Side-chain changes in a minibinder against ribosomal protein L18e

The target was 50S ribosomal protein L18e from a Thermoplasmata archaeon: MAPILDKQNPELSHAVRELQIAAKVNDAAIWGAVAQRLGRARHQTNPVNVGHLNRLVRGEEVVVVPGKLLADGSISKPITVAAFQCSPAARSKIQAAGGVVLTIHELIKSKPDGAGVRIFG

The starting design was a 68-residue minibinder: HRALRRAIRRYRNMVLVLVSIDVRRLQNLLAAGDPSGAQIRRAVRRFERDLREARRRYVRALRRIAAQ

Co-folded model of the target and the binder:
């Protein structure tokens, strides 16, 4: 039975496949973990708000959100965050703090072994 | 020499993405207002660190290839 969730969504399927390949090619288990979380059933995913990140990260950390990054709360820390989806308001808050929002593709290419990357969500 | 071509390609691609990220970060700072010297220095340190790591990975790959 095909999952009720959007496993047929081409963007989701492409991102999951890219992460799985990256995990094998780079011997980097973190990308496998991100792929597994991104492929979860929709009812098992929790969006991540910028305020949550601000409370838990340390300054200039690199983080990955295997799901949606939302804008609730505030953030002052200039983090590098990759998200599968990111609301325009969340992007603006990250950028205003001096951070940057990446695609998962960009994160994999810039940090192939995922060293130091923390998963939120 | 397939392994060497792959190492060069991976390094080139990583550096291109790192440059894109660095430029975007600085453009974000400009768009948010007049950036402070401390903000600019932080961006420089982050870019330098990332480039050093990229070079380290590349040199390590080249050394492994040369040892084969």
């Amino acid at each position: 039975m095909a999952p009720i969730l959007d496993k047929q969504n081409p963007e989701l399927s492409h991102a999951v496949r890219e992460l799985q390949i990256a995990a094998k090619v780079n011997d980097a288990a973190i990308w496998g973990a991100v792929a597994q979380r991104l492929g979860r059933a929709r009812h098992q995913t929790n969006p991540v708000n910028v305020g949550h990140l601000n409370r838990l990260v340390r300054g200039e950390e690199v983080v990955v959100v295997p799901g949606k990054l939302l804008a609730d709360g505030s953030i002052s820390k200039p983090i590098t965050v990759a998200a599968f989806q990111c609301s325009p308001a969340a992007r603006s808050k990250i950028q205003a703090a001096g951070g940057v929002v990446l695609t998962i593709h960009e994160l994999i290419k810039s940090k192939p072994d995922g060293a130091g990357v923390r998963i939120f969500g | 020499h397939r392994a060497l071509r792959r190492a060069i390609r991976r390094y080139r691609n990583m550096v291109l993405v790192l440059v894109s990220i660095d430029v975007r970060r600085l453009q974000n700072l400009l768009a948010a207002g007049d950036p402070s010297g401390a903000q600019i220095r932080r961006a420089v340190r982050r870019f330098e660190r990332d480039l050093r790591e990229a070079r380290r990975r590349y040199v390590r790959a080249l050394r492994r290839i040369a040892a084969q």

The site on the target comprised a hydrophobic strand (V100 to L102), a helix bearing E106, K109 and S110, and loops containing E60 and K111 to D113. The binder's first helix lay across the strand and helix, while its second reached the loops. All structures and binding outcomes were computed rather than measured. Each round was compared with the parent sequence, the best design up to that point.

In round 1, for R57→A, the model expected binding to hold. The second-helix arginine had rested against target P112 and formed a salt bridge with D113, whereas alanine made no lasting contact. A new bridge between binder E53 and target K111 may have compensated. The swap was not kept.

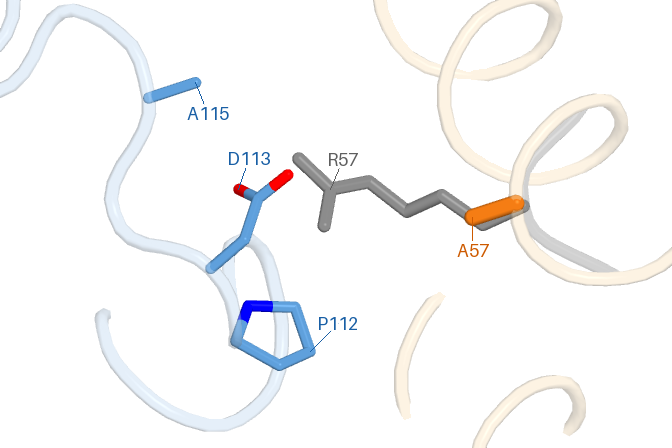
R57→A near target P112 and D113, with the old side chain gray, the new one orange and target residues blue. Throughout, dashed lines are the polar contacts of just the one model drawn; the text follows the consensus of the predictions, so the two can differ.

With L18→R/R25→Q in round 2, the binder was predicted to grip more loosely than the parent sequence. On the first helix, R18 still touched target S110 but brought positive charge near K111, and Q25 traded a hydrogen bond to target T80 for one to the G98 backbone. Binder R24 and R46 also lost backbone hydrogen bonds to the target. Either swap could have been responsible.

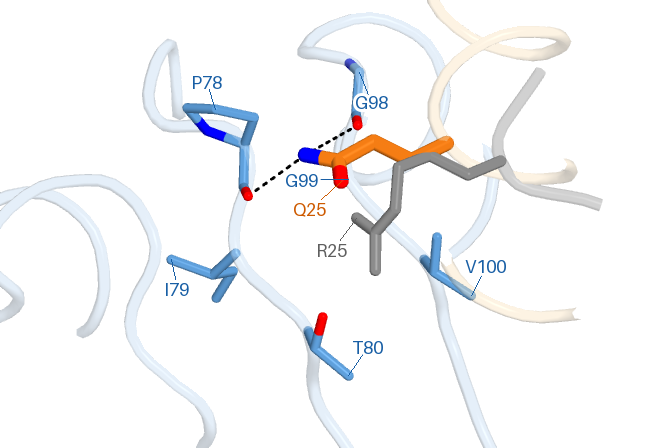
R25→Q near target T80, G98 and V100.

When I21→V/R57→K was modeled in round 3, the complex was essentially unaffected. Valine, in the first helix, lay against target V100 and L102, and lysine preserved the salt bridge to target D113. Binder R49 and E53 gained bridges to target E60 and K111, respectively, but the parent sequence stood.

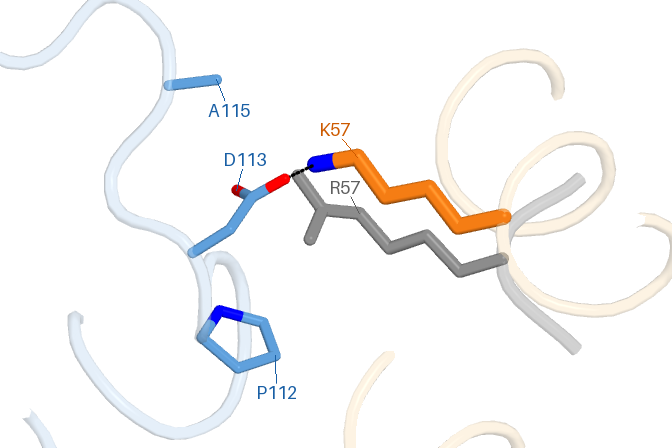
R57→K near target P112 and D113.

For R10→W/R42→K in round 4, predicted binding fell sharply. Early in the first helix, R10 had only grazed target V25, and tryptophan only grazed target P112. In the second helix, K42 still touched target E60 but lost arginine's salt bridge to it and the contact with P78. The shorter reach of lysine may have mattered, though the bulky tryptophan could not be excluded.

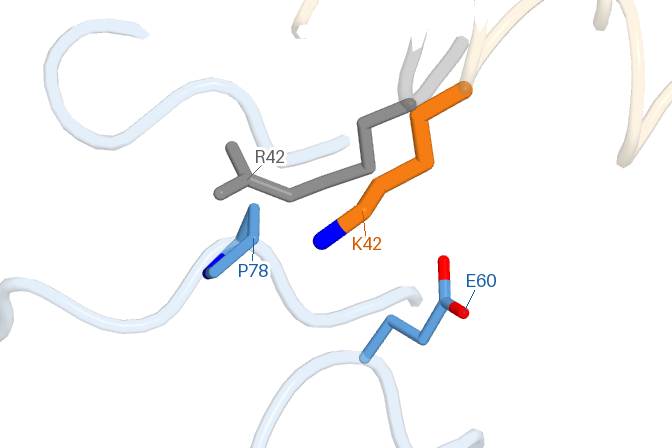
R42→K near target E60 and P78.

Once I21→V was made alone in round 5, the computed grip loosened. Both side chains met target L102, so the contacts offered no clear explanation. Valine, one carbon smaller, may have covered the hydrophobic strand less fully, a cost perhaps offset in round 3 by the additional contacts there.

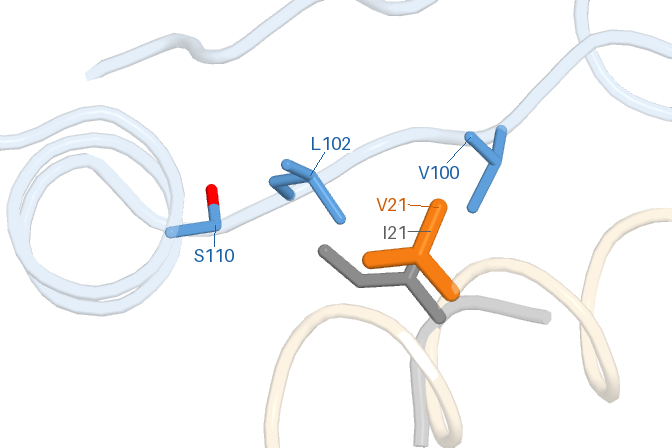
I21→V near target V100, L102 and S110.

In round 6, R24→I greatly destabilized the modeled complex. From the first helix, arginine had lain against target V100, hydrogen-bonded to the V101 backbone and formed a salt bridge with E106. Isoleucine can make neither polar interaction, which probably explains why the variant could not be placed reliably on the target.

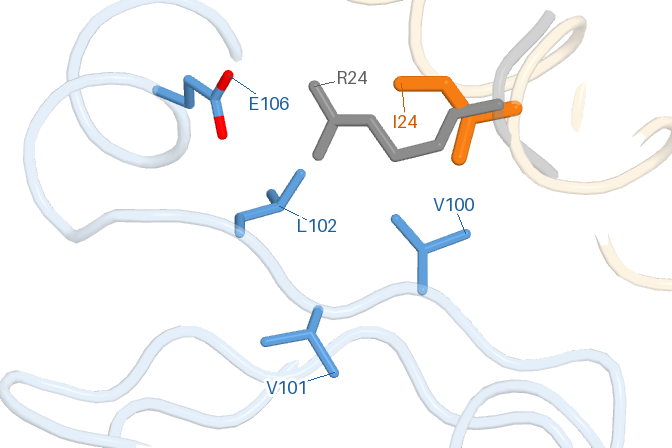
R24→I near target V100, V101 and E106.

For I21→V/R24→I in round 7, binding was expected to fall steeply. Again no dependable binding position emerged. Shortening the neighbor one helical turn away evidently did not make up for the missing arginine.

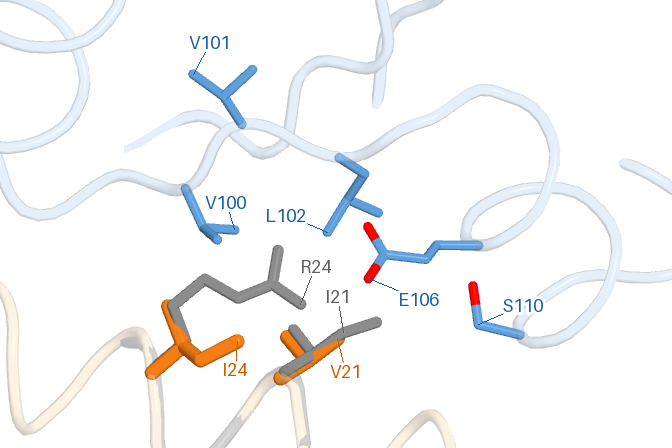
I21→V/R24→I, overlaid on the earlier design's pose, near target V100, V101, L102 and E106.

With N13→E/E53→Q in round 8, the binder was predicted to grip more tightly. First-helix position 13, previously without a steady partner, formed a salt bridge with target K109. On the second helix, glutamine removed a negative charge close to target D113 and only brushed K111. Both swaps plausibly improved the charge match, although their contributions were not separated. This variant became the parent sequence.

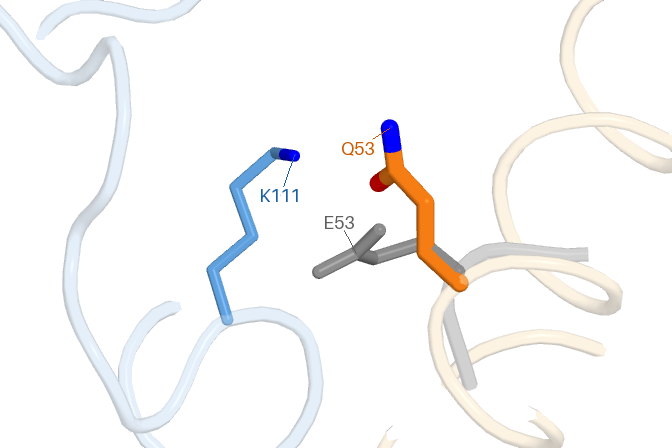
E53→Q near target K111.

When L29→F was modeled in round 9, stability hardly changed. Late in the first helix, phenylalanine settled against target G98, which leucine had only skimmed, but binder N28 lost its hydrogen bond to the target G99 backbone. Gain and loss may have cancelled, and leucine stayed.

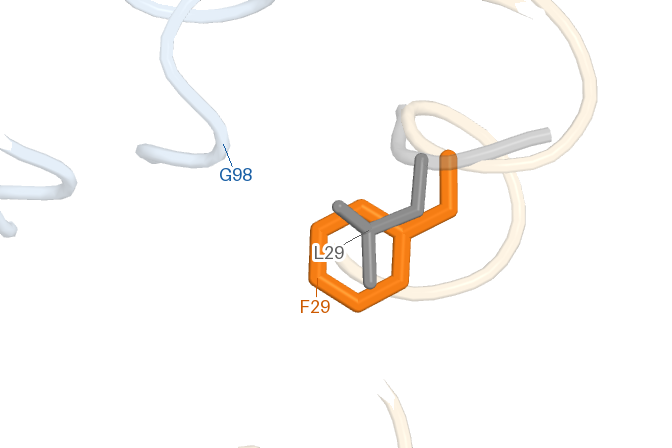
L29→F near target G98.

For R10→M in round 10, the model expected binding to stay level. A glancing contact with target V25 gave way to one with N26, suggesting that a nonpolar side chain had little to engage at this edge. The swap was not carried forward.

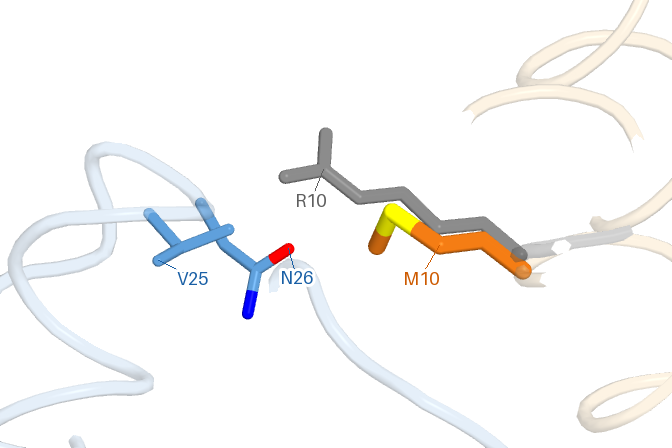
R10→M near target V25 and N26.

Once R24→H was made in round 11, the predicted grip was far looser. Histidine scarcely reached target V100 and lost both the V101 backbone hydrogen bond and the E106 salt bridge. New contacts elsewhere did not compensate. Together with the isoleucine result, this suggested a need for arginine's length and charge.

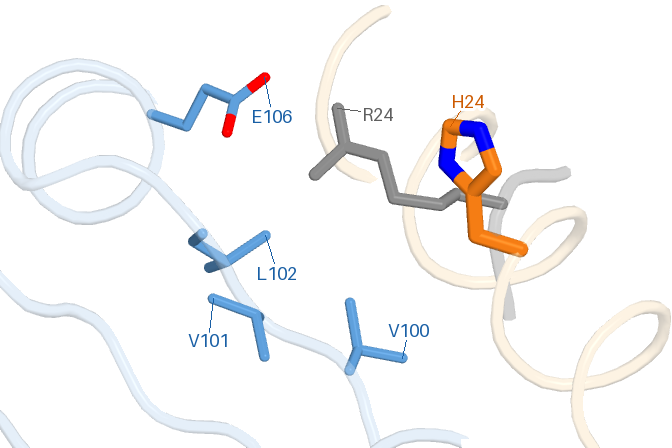
R24→H near target V100, V101 and E106.

In round 12, R10→Q stabilized the modeled complex. Glutamine hydrogen-bonded to target N26, an interaction well suited to two amides and one that methionine had not made. Binder D50 also gained a salt bridge to target K111, and binder E13 and L29 settled against target K109 and G98, while binder V17 left K109. The benefit may therefore have been partly indirect. This variant became the parent sequence.

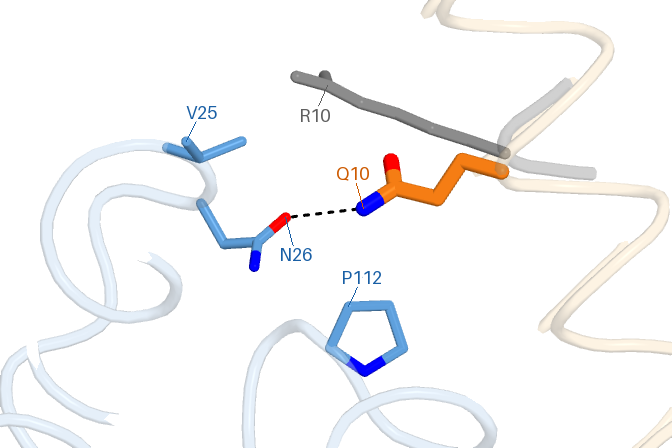
R10→Q near target V25, N26 and P112.

For R57→N in round 13, binding was expected to fall. The short, neutral asparagine gave up the salt bridge to target D113, the contact with P112 and a hydrogen bond to N26. Alanine had been tolerated in round 1, perhaps because R57 then had no bond to N26 to lose, and binder E53 was still available to pair with target K111.

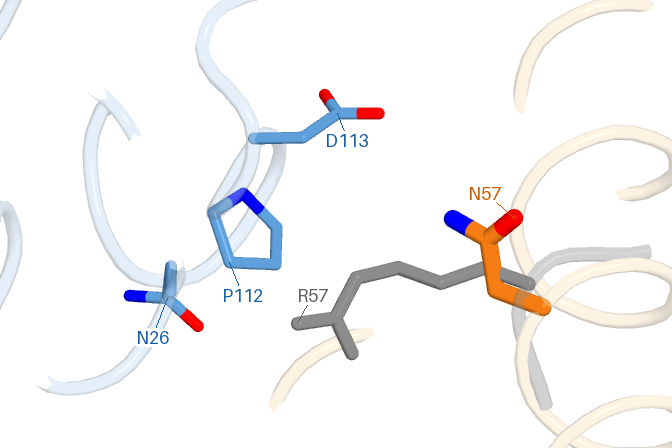
R57→N near target N26, P112 and D113.

With N28→H/R42→K in round 14, the computed grip weakened. In the first helix, histidine retained asparagine's contacts with target Q95 and G99 and added a hydrogen bond to Q95. Lysine again lost the salt bridge to target E60, and binder R24 lost its bond to the target V101 backbone. The parallel with round 4 cast suspicion on R42→K, although neither round isolated it.

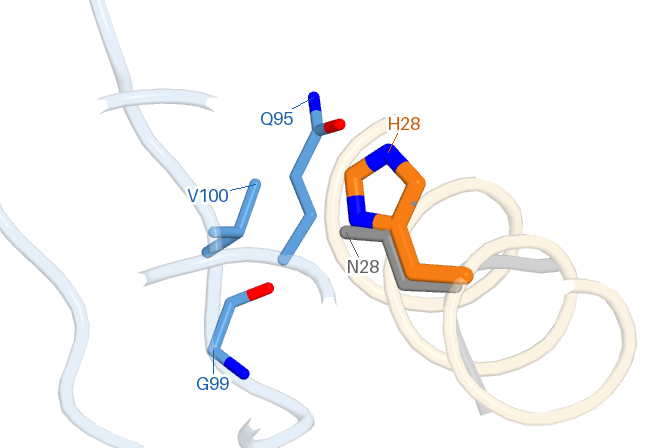
N28→H near target Q95, G99 and V100.

When S20→K was modeled in round 15, the complex was about as stable as before. Serine had no steady partner, whereas lysine reached from the first helix to form a salt bridge with target E106. Binder E13, L29 and A32 lost packing contacts, possibly offsetting the bridge, and serine was retained.

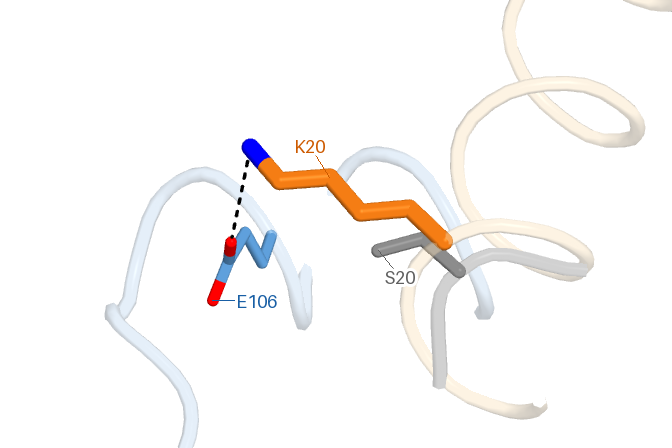
S20→K near target E106.

For N28→L in round 16, predicted binding held. Leucine stayed against target Q95 but could not hydrogen-bond to the G99 backbone. That bond appeared dispensable, although packing also shifted elsewhere. The parent sequence was unchanged.

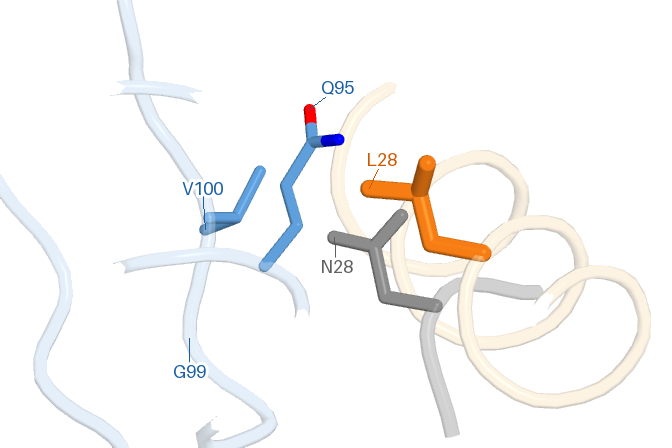
N28→L near target Q95, G99 and V100.

Once R49→K was made in round 17, the binder was expected to grip about as tightly as the parent sequence. Neither side chain at this second-helix position made a persistent target contact, and the charge was conserved. The swap was not adopted.

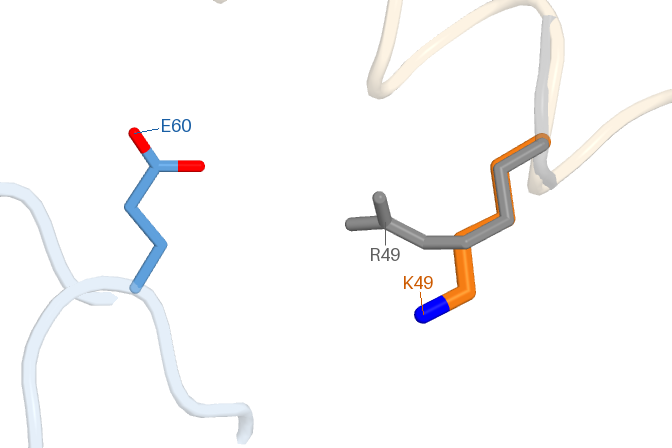
R49→K near target E60.

The best design came from round 12, carried R10→Q/N13→E/E53→Q, and had a confidently modeled interface with far better predicted binding than the start: HRALRRAIRQYREMVLVLVSIDVRRLQNLLAAGDPSGAQIRRAVRRFERDLRQARRRYVRALRRIAAQ

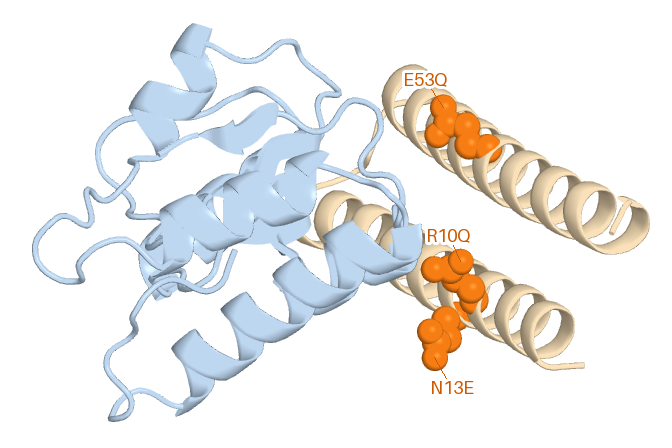
The final complex, with the target pale blue, the binder pale orange and the side chains of R10→Q/N13→E/E53→Q as orange spheres.

Against this target, the predictions most clearly favored arginine at binder position 24, where it reached both the target V101 backbone and E106. Beside it, the hydrophobic binder residues M14, V17, L18 and I21 covered the surface from target L102 to P112, with isoleucine preferred to valine when position 21 alone changed. On the second helix, the favored design used R42 and R46 against target E60 and R57 against target D113. The predicted gains came at the margins, from a glutamine at position 10 facing target N26, and from an acid at 13 facing target K109 combined with a neutral residue at 53.

The predictions disfavored shorter, uncharged replacements for R24, asparagine at 57 in the improved design, both pairs of swaps containing lysine at 42, and the pair that placed arginine at 18 near target K111. The single swaps at binder positions 20, 28, 29 and 49 were tolerated without benefit, so an added contact did not by itself mean tighter predicted binding.